# Designing a minibinder for a DUF6265 domain-containing protein

The target is a DUF6265 domain-containing protein from a Flavobacteriales bacterium. Its site spans strands and loops that mix hydrophobic, polar and charged side chains.

Target sequence: MSKRGFLILLPLSFWACGSPERPTATVTTDPLGKYRTLIGEWVDSTSSPHYTSYERWTAEGDTAMQGFGHVIANGDTVFIEDLRLSMVNDRVVYSARVGTQNNGNWVPFTAETTGADTLMFENSEHDFPQCITYIRDRTGTWNVRVTGTELGKDRSEEFTFRPR

Starting binder, a 75-residue helical minibinder: MSEMLKILRKIAEMMKEDNNPLARWAESILEKGDDSADTKDEARSAVRLYRLSLKDYPEEFIELYKALEKELEKQ

Computed backbone of the complex, before any changes:
């Protein structure tokens, strides 16, 4: 019963208006724009038989969103992560912090210009990952990749988040 | 006890008082008490997930997960 679909369907008008250097600027009161499509509750129960992963995003005023990720294995929470999207110097920044008691640091990833169905965040100064990509397909699924180089080796991890 | 299970025990014991989620996963795997293909595959999943931790763990804890990865690559 699994559906595998790549959401390639972008509104054609949105695709034509996607570049920041183009004169197609739109006056808007929504500075986060397409990133608000992450708002909701998401579950990945198919990438591994050994865990289920959850991710939730909620609005935080007009200029930010709060996210939370956690992983359940064998009935226990085995991973937690605080997430945030916010405007910093006219850029969308994706920030992640693994849940720790004392000195967990937020790691920022700056959004790159992409099509309407793709949210891409990069930090070339980070060890791994350097790139986090969310691609929305036609079924409403977010296909997430984390990629980068670790000790000179290319690494990639993938997750499939469906509406919860 | 297999080398995988010895490493998992060290991970679980190192962070037991901190109630660290990845150490708790290591403990849960250790409680199965075997080194079957399924248990090894679960351990590989824990290894993959630590990479997403953004390295906020103590270096010794990270080195234990690297050792676990190396052990799992033998099989």
């Amino acid at each position: 019963m699994s559906k595998r679909g790549f959401l390639i369907l972008l509104p054609l008008s949105f695709w034509a208006c996607g570049s920041p250097e183009r004169p197609t600027a739109t006056v808007t009161t929504d500075p986060l724009g397409k990133y608000r499509t992450l708002i909701g509750e998401w579950v990945d129960s198919t990438s591994s038989p050994h865990y289920t992963s959850y991710e939730r995003w909620t609005a935080e005023g007009d200029t930010a969103m709060q996210g939370f990720g956690h992983v359940i294995a064998n009935g226990d929470t085995v991973f937690i992560e605080d997430l945030r999207l916010s405007m910093v110097n006219d850029r969308v920044v994706y920030s992640a912090r693994v849940g720790t008691q004392n000195n967990g640091n937020w790691v920022p990833f700056t959004a790159e210009t992409t099509g309407a169905d793709t949210l891409m965040f990069e930090n070339s100064e980070h060890d791994f990952p350097q790139c986090i990509t969310y691609i929305r397909d036609r079924t409403g699924t977010w296909n997430v990749r984390v990629t980068g180089t670790e000790l000179g080796k290319d690494r990639s991890e993938e997750f499939t988040f469906r509406p919860r | 006890m297999s080398e995988m299970l010895k490493i998992l025990r060290k991970i679980a014991e190192m962070m037991k008082e901190d109630n660290n989620p990845l150490a708790r996963w290591a403990e849960s795997i250790l409680e199965k008490g075997d080194d079957s293909a399924d248990t090894k595959d679960e351990a590989r999943s824990a290894v993959r997930l630590y990479r997403l931790s953004l390295k906020d763990y103590p270096e010794e804890f990270i080195e234990l997960y690297k050792a676990l990865e190396k052990e799992l690559e033998k099989q």

Initially, the binder's second helix lies against target Y51, A73 and V78, while its third runs from target H50 past F79 to the charged group of E150, R155 and E157. All structures and binding effects here are inferred by computation, not observed. Each mutant is built on and compared with the baseline, the best design so far.

## E69D

What does shortening this acidic side chain do? E69D matches the baseline in silico. Aspartate keeps the salt bridge with target R155, though it sits near the like charge of target E150. The replacement is not kept.

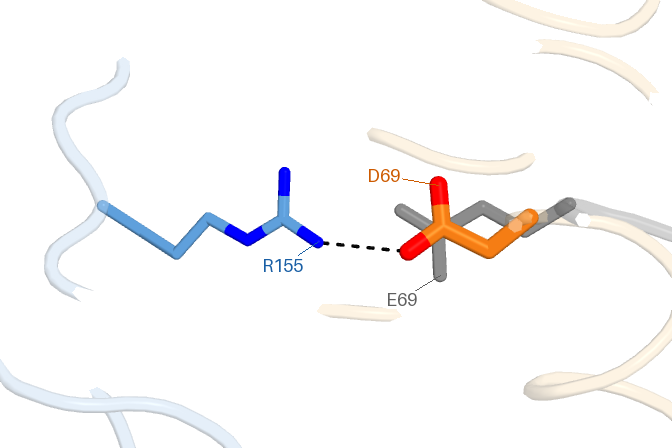
E69D beside target R155, with the old side chain gray, the new one orange and target residues blue. Only one of the repeated predictions is pictured each time, with dashes for its possible hydrogen bonds; a bond that most other predictions lack is treated as absent in the text.

## L52N

How does asparagine compare with leucine in the third helix? L52N underperforms by a wide margin in silico and is dropped. Leucine rests against target V146 and F159; in a shifted pose, asparagine instead touches target F128 and hydrogen-bonds to R155. A polar amide probably substitutes poorly for that hydrophobic packing.

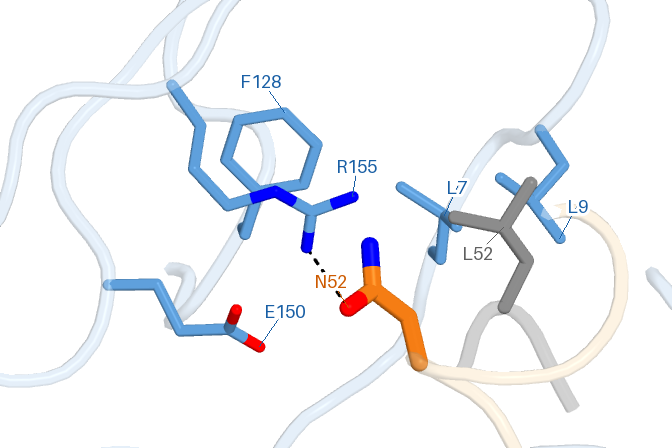
L52N with target F128, E150 and R155, the old binder overlaid on the new pose.

## K32R+E69Q

What follows from K32R+E69Q? In silico, the mutant is level with the baseline, which stays. Binder position 32 loses its faint touch on target N74, and position 69 trades a salt bridge with target R155 for a hydrogen bond to E150 as the binder moves. That bridge appears dispensable.

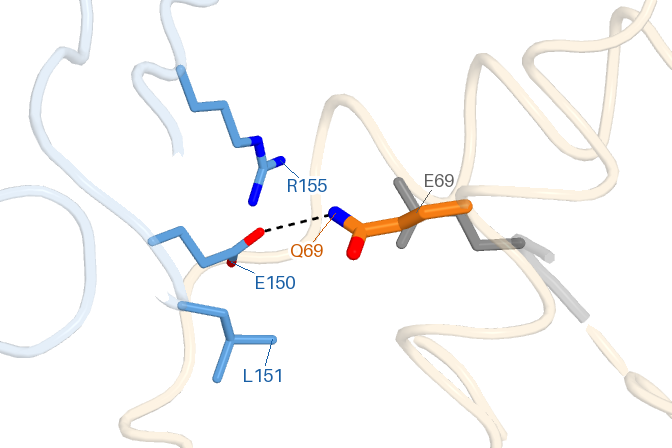
E69Q with target E150, L151 and R155.

## R24Y+E42T

How does R24Y+E42T fare? It greatly underperforms in silico and is discarded. In the baseline, binder R24 contacts target D76 and the T77 backbone, while binder E42 engages target H50 and N74. The mutant cannot be placed reliably, so its contacts are unknown and neither replacement can be singled out.

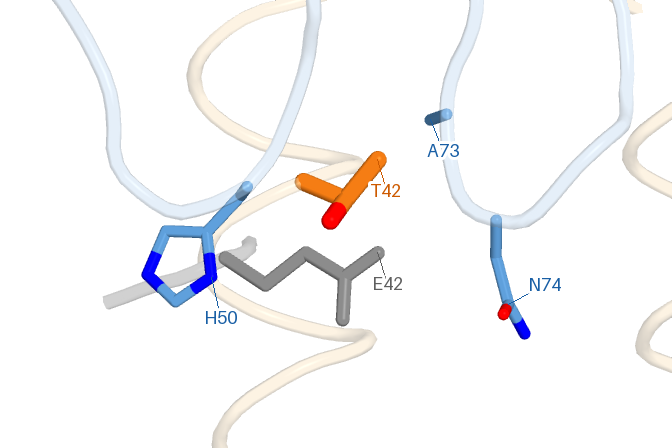
E42T with target H50, A73 and N74.

## R48N+Y57F

What comes of R48N+Y57F? This mutant outperforms the baseline in silico, and both replacements are carried forward. Binder N48 lies against target E157 as arginine did, and binder F57 has no lasting contact where tyrosine grazed target V98. Elsewhere, binder Y50 gains contacts with target F79 and the V78 backbone, and binder L52 reaches target P129. Closer seating of the third helix may explain the gain, which belongs to the pair.

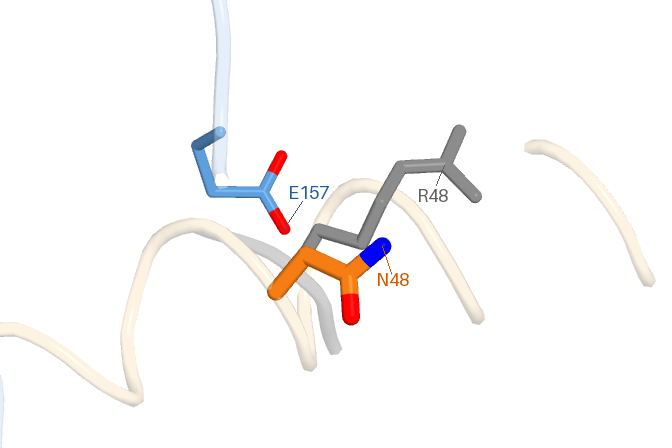
R48N beside target E157.

## E42D+E69D

What if both glutamates are shortened? E42D+E69D underperforms in silico and is not kept. Binder D42 holds on to target H50 but loses the hydrogen bond to N74, while binder D69 still pairs with target R155. Since E69D alone was neutral on the earlier baseline, E42D is the likelier cause.

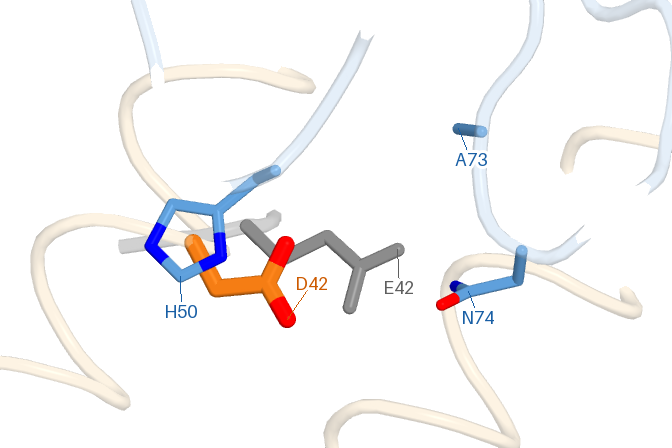
E42D with target H50, A73 and N74.

## L49F

What difference does an aromatic ring make here? L49F performs about the same in silico, so leucine stays. Phenylalanine retains target V71, F79 and F159 and adds Y51, but neighboring binder Y50 loses its hold on target V78 and F79. Gains and losses may cancel.

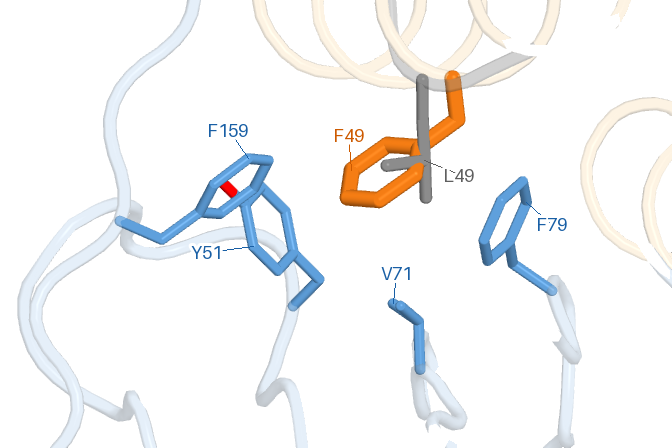
L49F among target Y51, V71, F79 and F159.

## N48E+R51N

Where does N48E+R51N land? In silico it underperforms heavily, and both replacements are dropped. Binder R51 formed salt bridges with target E150 and E157, whereas asparagine only brushes target F128. Binder position 48 exchanges packing against target E157 for a backbone hydrogen bond to R155, and the pose moves. The two effects cannot be separated.

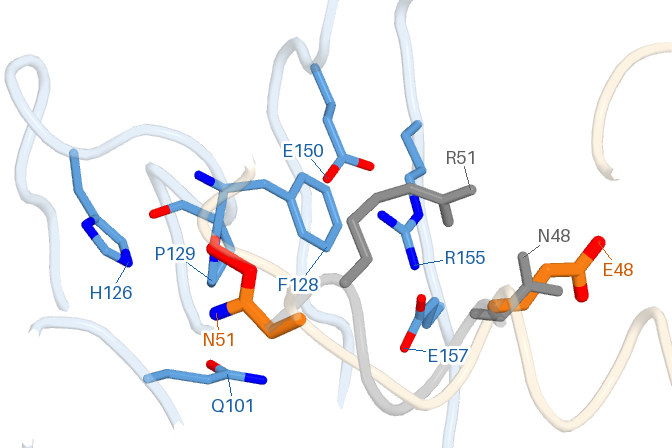
N48E+R51N with target residues including F128, E150, R155 and E157.

## R51I+P58I

How do two isoleucines fare? R51I+P58I underperforms the baseline in silico and is set aside. Binder I51 gives up arginine's packing and salt bridges and hardly reaches target E150 in the altered pose. Binder position 58 has no stable contact before or after, although removing a loop proline could matter indirectly.

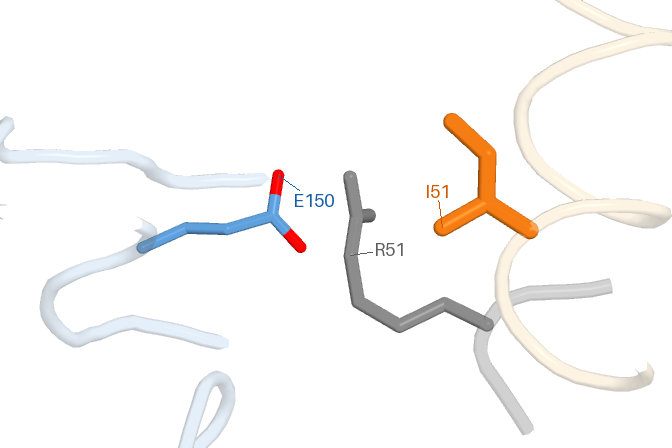
R51I beside target E150, the old binder overlaid on the new pose.

## E42P+S45N

What is the effect of E42P+S45N? The mutant underperforms severely in silico and is rejected. Binder E42 and S45 had contacted target H50, N74 and Y51 between them, and no dependable pose remains. Proline may distort the helix, or asparagine may crowd target Y51.

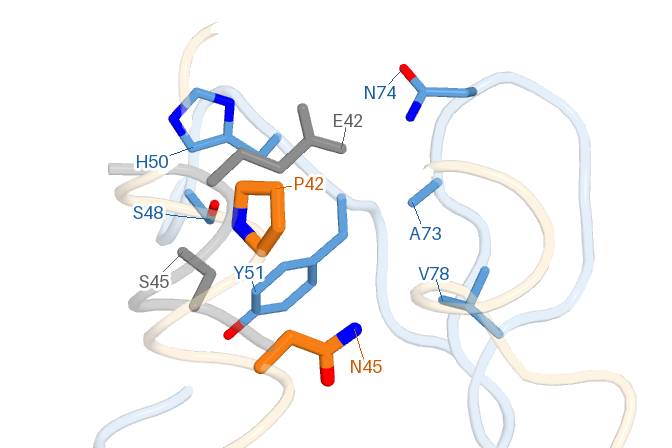
E42P+S45N overlaid on the earlier pose, with target H50, Y51 and N74.

## R51E

What happens when this charge is reversed? R51E underperforms by a large margin in silico, so arginine stays. Glutamate pairs with target R155, but the bridges to E150 and E157 and the packing on F128 disappear as the binder shifts. An added negative charge probably suits this partly acidic patch poorly.

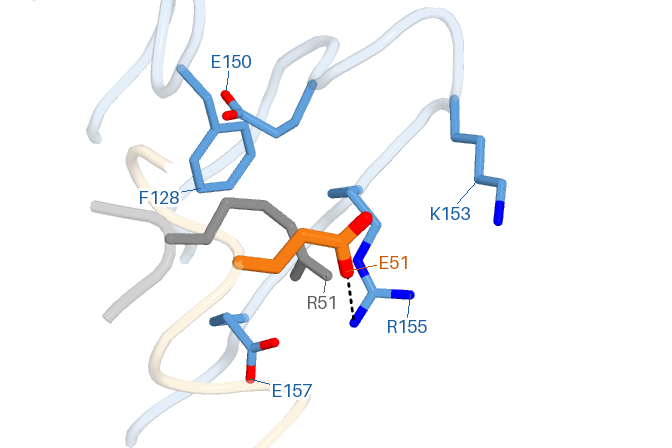
R51E with target F128, E150, K153, R155 and E157.

## D41N+K55E

How does D41N+K55E compare? In silico, it strongly underperforms and is abandoned. Binder position 41 loses its hydrogen bond to target H50 and keeps only a glancing contact. Binder K55 had a salt bridge with target D127, where glutamate now puts like charges together. Either change could be costly.

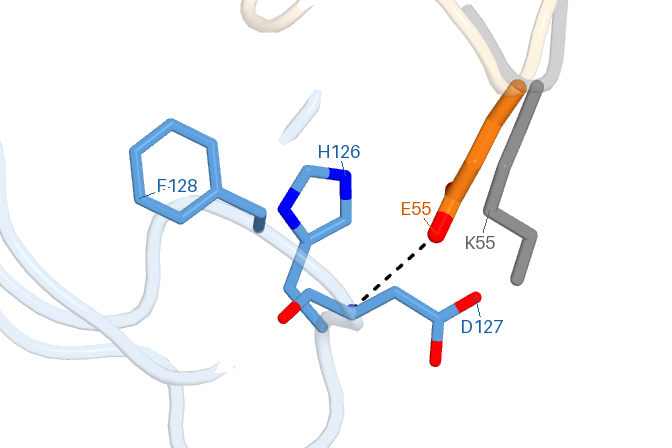
K55E with target H126, D127 and F128.

## Y50Q+L52K

What does Y50Q+L52K do? It underperforms markedly in silico, leaving the baseline unchanged. Binder Q50 loses tyrosine's contacts with target V78 and F79. Binder position 52 leaves target F128, P129 and V146 for F79 and a salt bridge with E81. The new charge pair apparently cannot repay the lost hydrophobic packing.

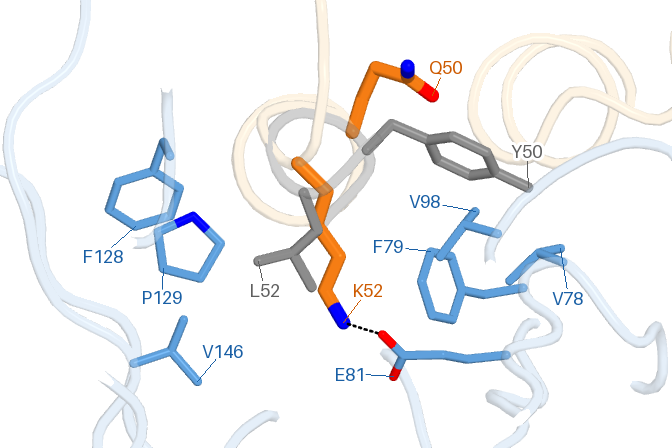
Y50Q+L52K with target residues including V78, F79, E81 and F128.

## R51M

How does methionine do in arginine's place? R51M outperforms in silico and becomes the baseline. Methionine lies against target E150 in a shifted pose, giving up the salt bridges but also the like-charge encounter with target R155. A long, flexible, neutral side chain may suit this mixed-charge patch. Binder L22, R24 and W25 gain contacts too, but they did so in R51I+P58I as well, so those alone cannot explain the result.

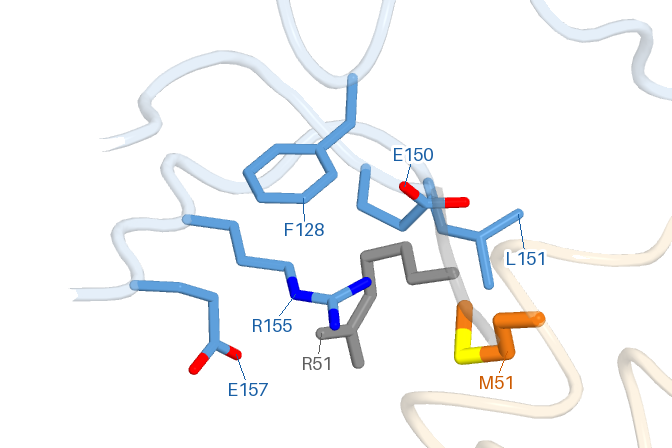
R51M with target F128, E150, L151, R155 and E157.

## D18R+E42D

What results from D18R+E42D? The pair underperforms in silico and is not retained. Binder position 18 loses a marginal touch on target Q101, while binder D42 keeps glutamate's contacts with target H50. Farther away, binder W25 parts from target N74, and binder F57 and Y65 from target L151. The local contacts offer little explanation.

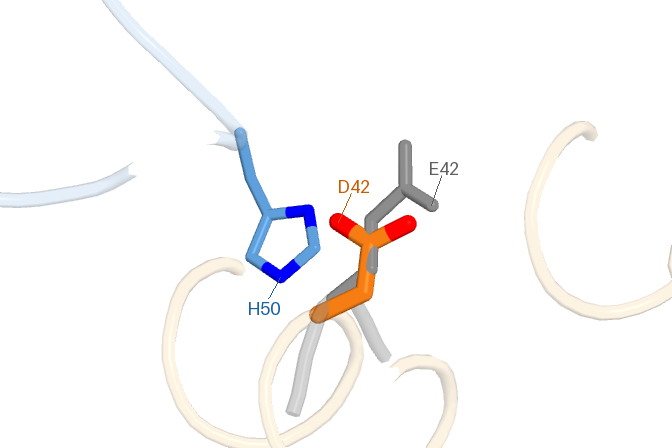
E42D beside target H50.

## E42R+L54Y

How does E42R+L54Y turn out? It underperforms sharply in silico and is dropped. Binder L54 scarcely met target Q101, whereas tyrosine hydrogen-bonds to target E81 and nestles against A96, V98 and P129, among others. Binder R42 still touches target H50 but loses the backbone hydrogen bond, and binder L49 leaves target F79. Despite tyrosine's new contacts, either replacement could be responsible.

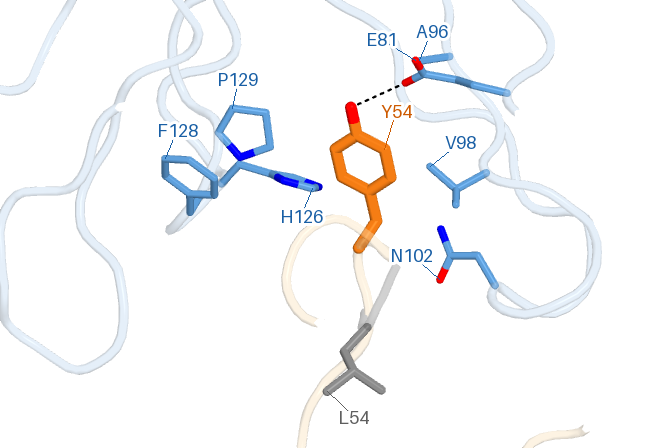
L54Y with target E81, A96, V98, H126 and P129, the old binder overlaid on the new pose.

## What this target wants

The best design carries R48N+R51M+Y57F. It far outperforms the start in silico and has a confidently predicted interface.

Final sequence: MSEMLKILRKIAEMMKEDNNPLARWAESILEKGDDSADTKDEARSAVNLYMLSLKDFPEEFIELYKALEKELEKQ

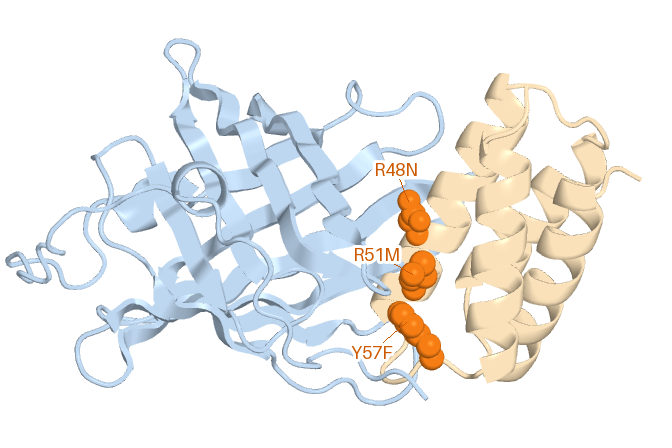
The final complex, with the target pale blue, the binder pale orange and side chains that differ from the start as orange spheres.

The predictions favor a hydrophobic center: binder P21, L22 and W25 around target V78, and binder L49 and L52 against target F79, with binder F57, I62 and Y65 covering target L151. Polar contacts flank it, with binder D41 and E42 at target H50, binder S28 at target N74 and binder R24 at target D76. Near target E150 and R155, they favor neutral methionine at binder position 51, alongside the asparagine at 48 that arrived with Y57F. Earlier baselines tolerate phenylalanine at binder position 49 and aspartate or glutamine at 69.

The predictions disfavor glutamate at binder position 51 and polar side chains at 52. They also argue for keeping binder D41, E42, Y50 and K55, although these were only ever replaced alongside another residue.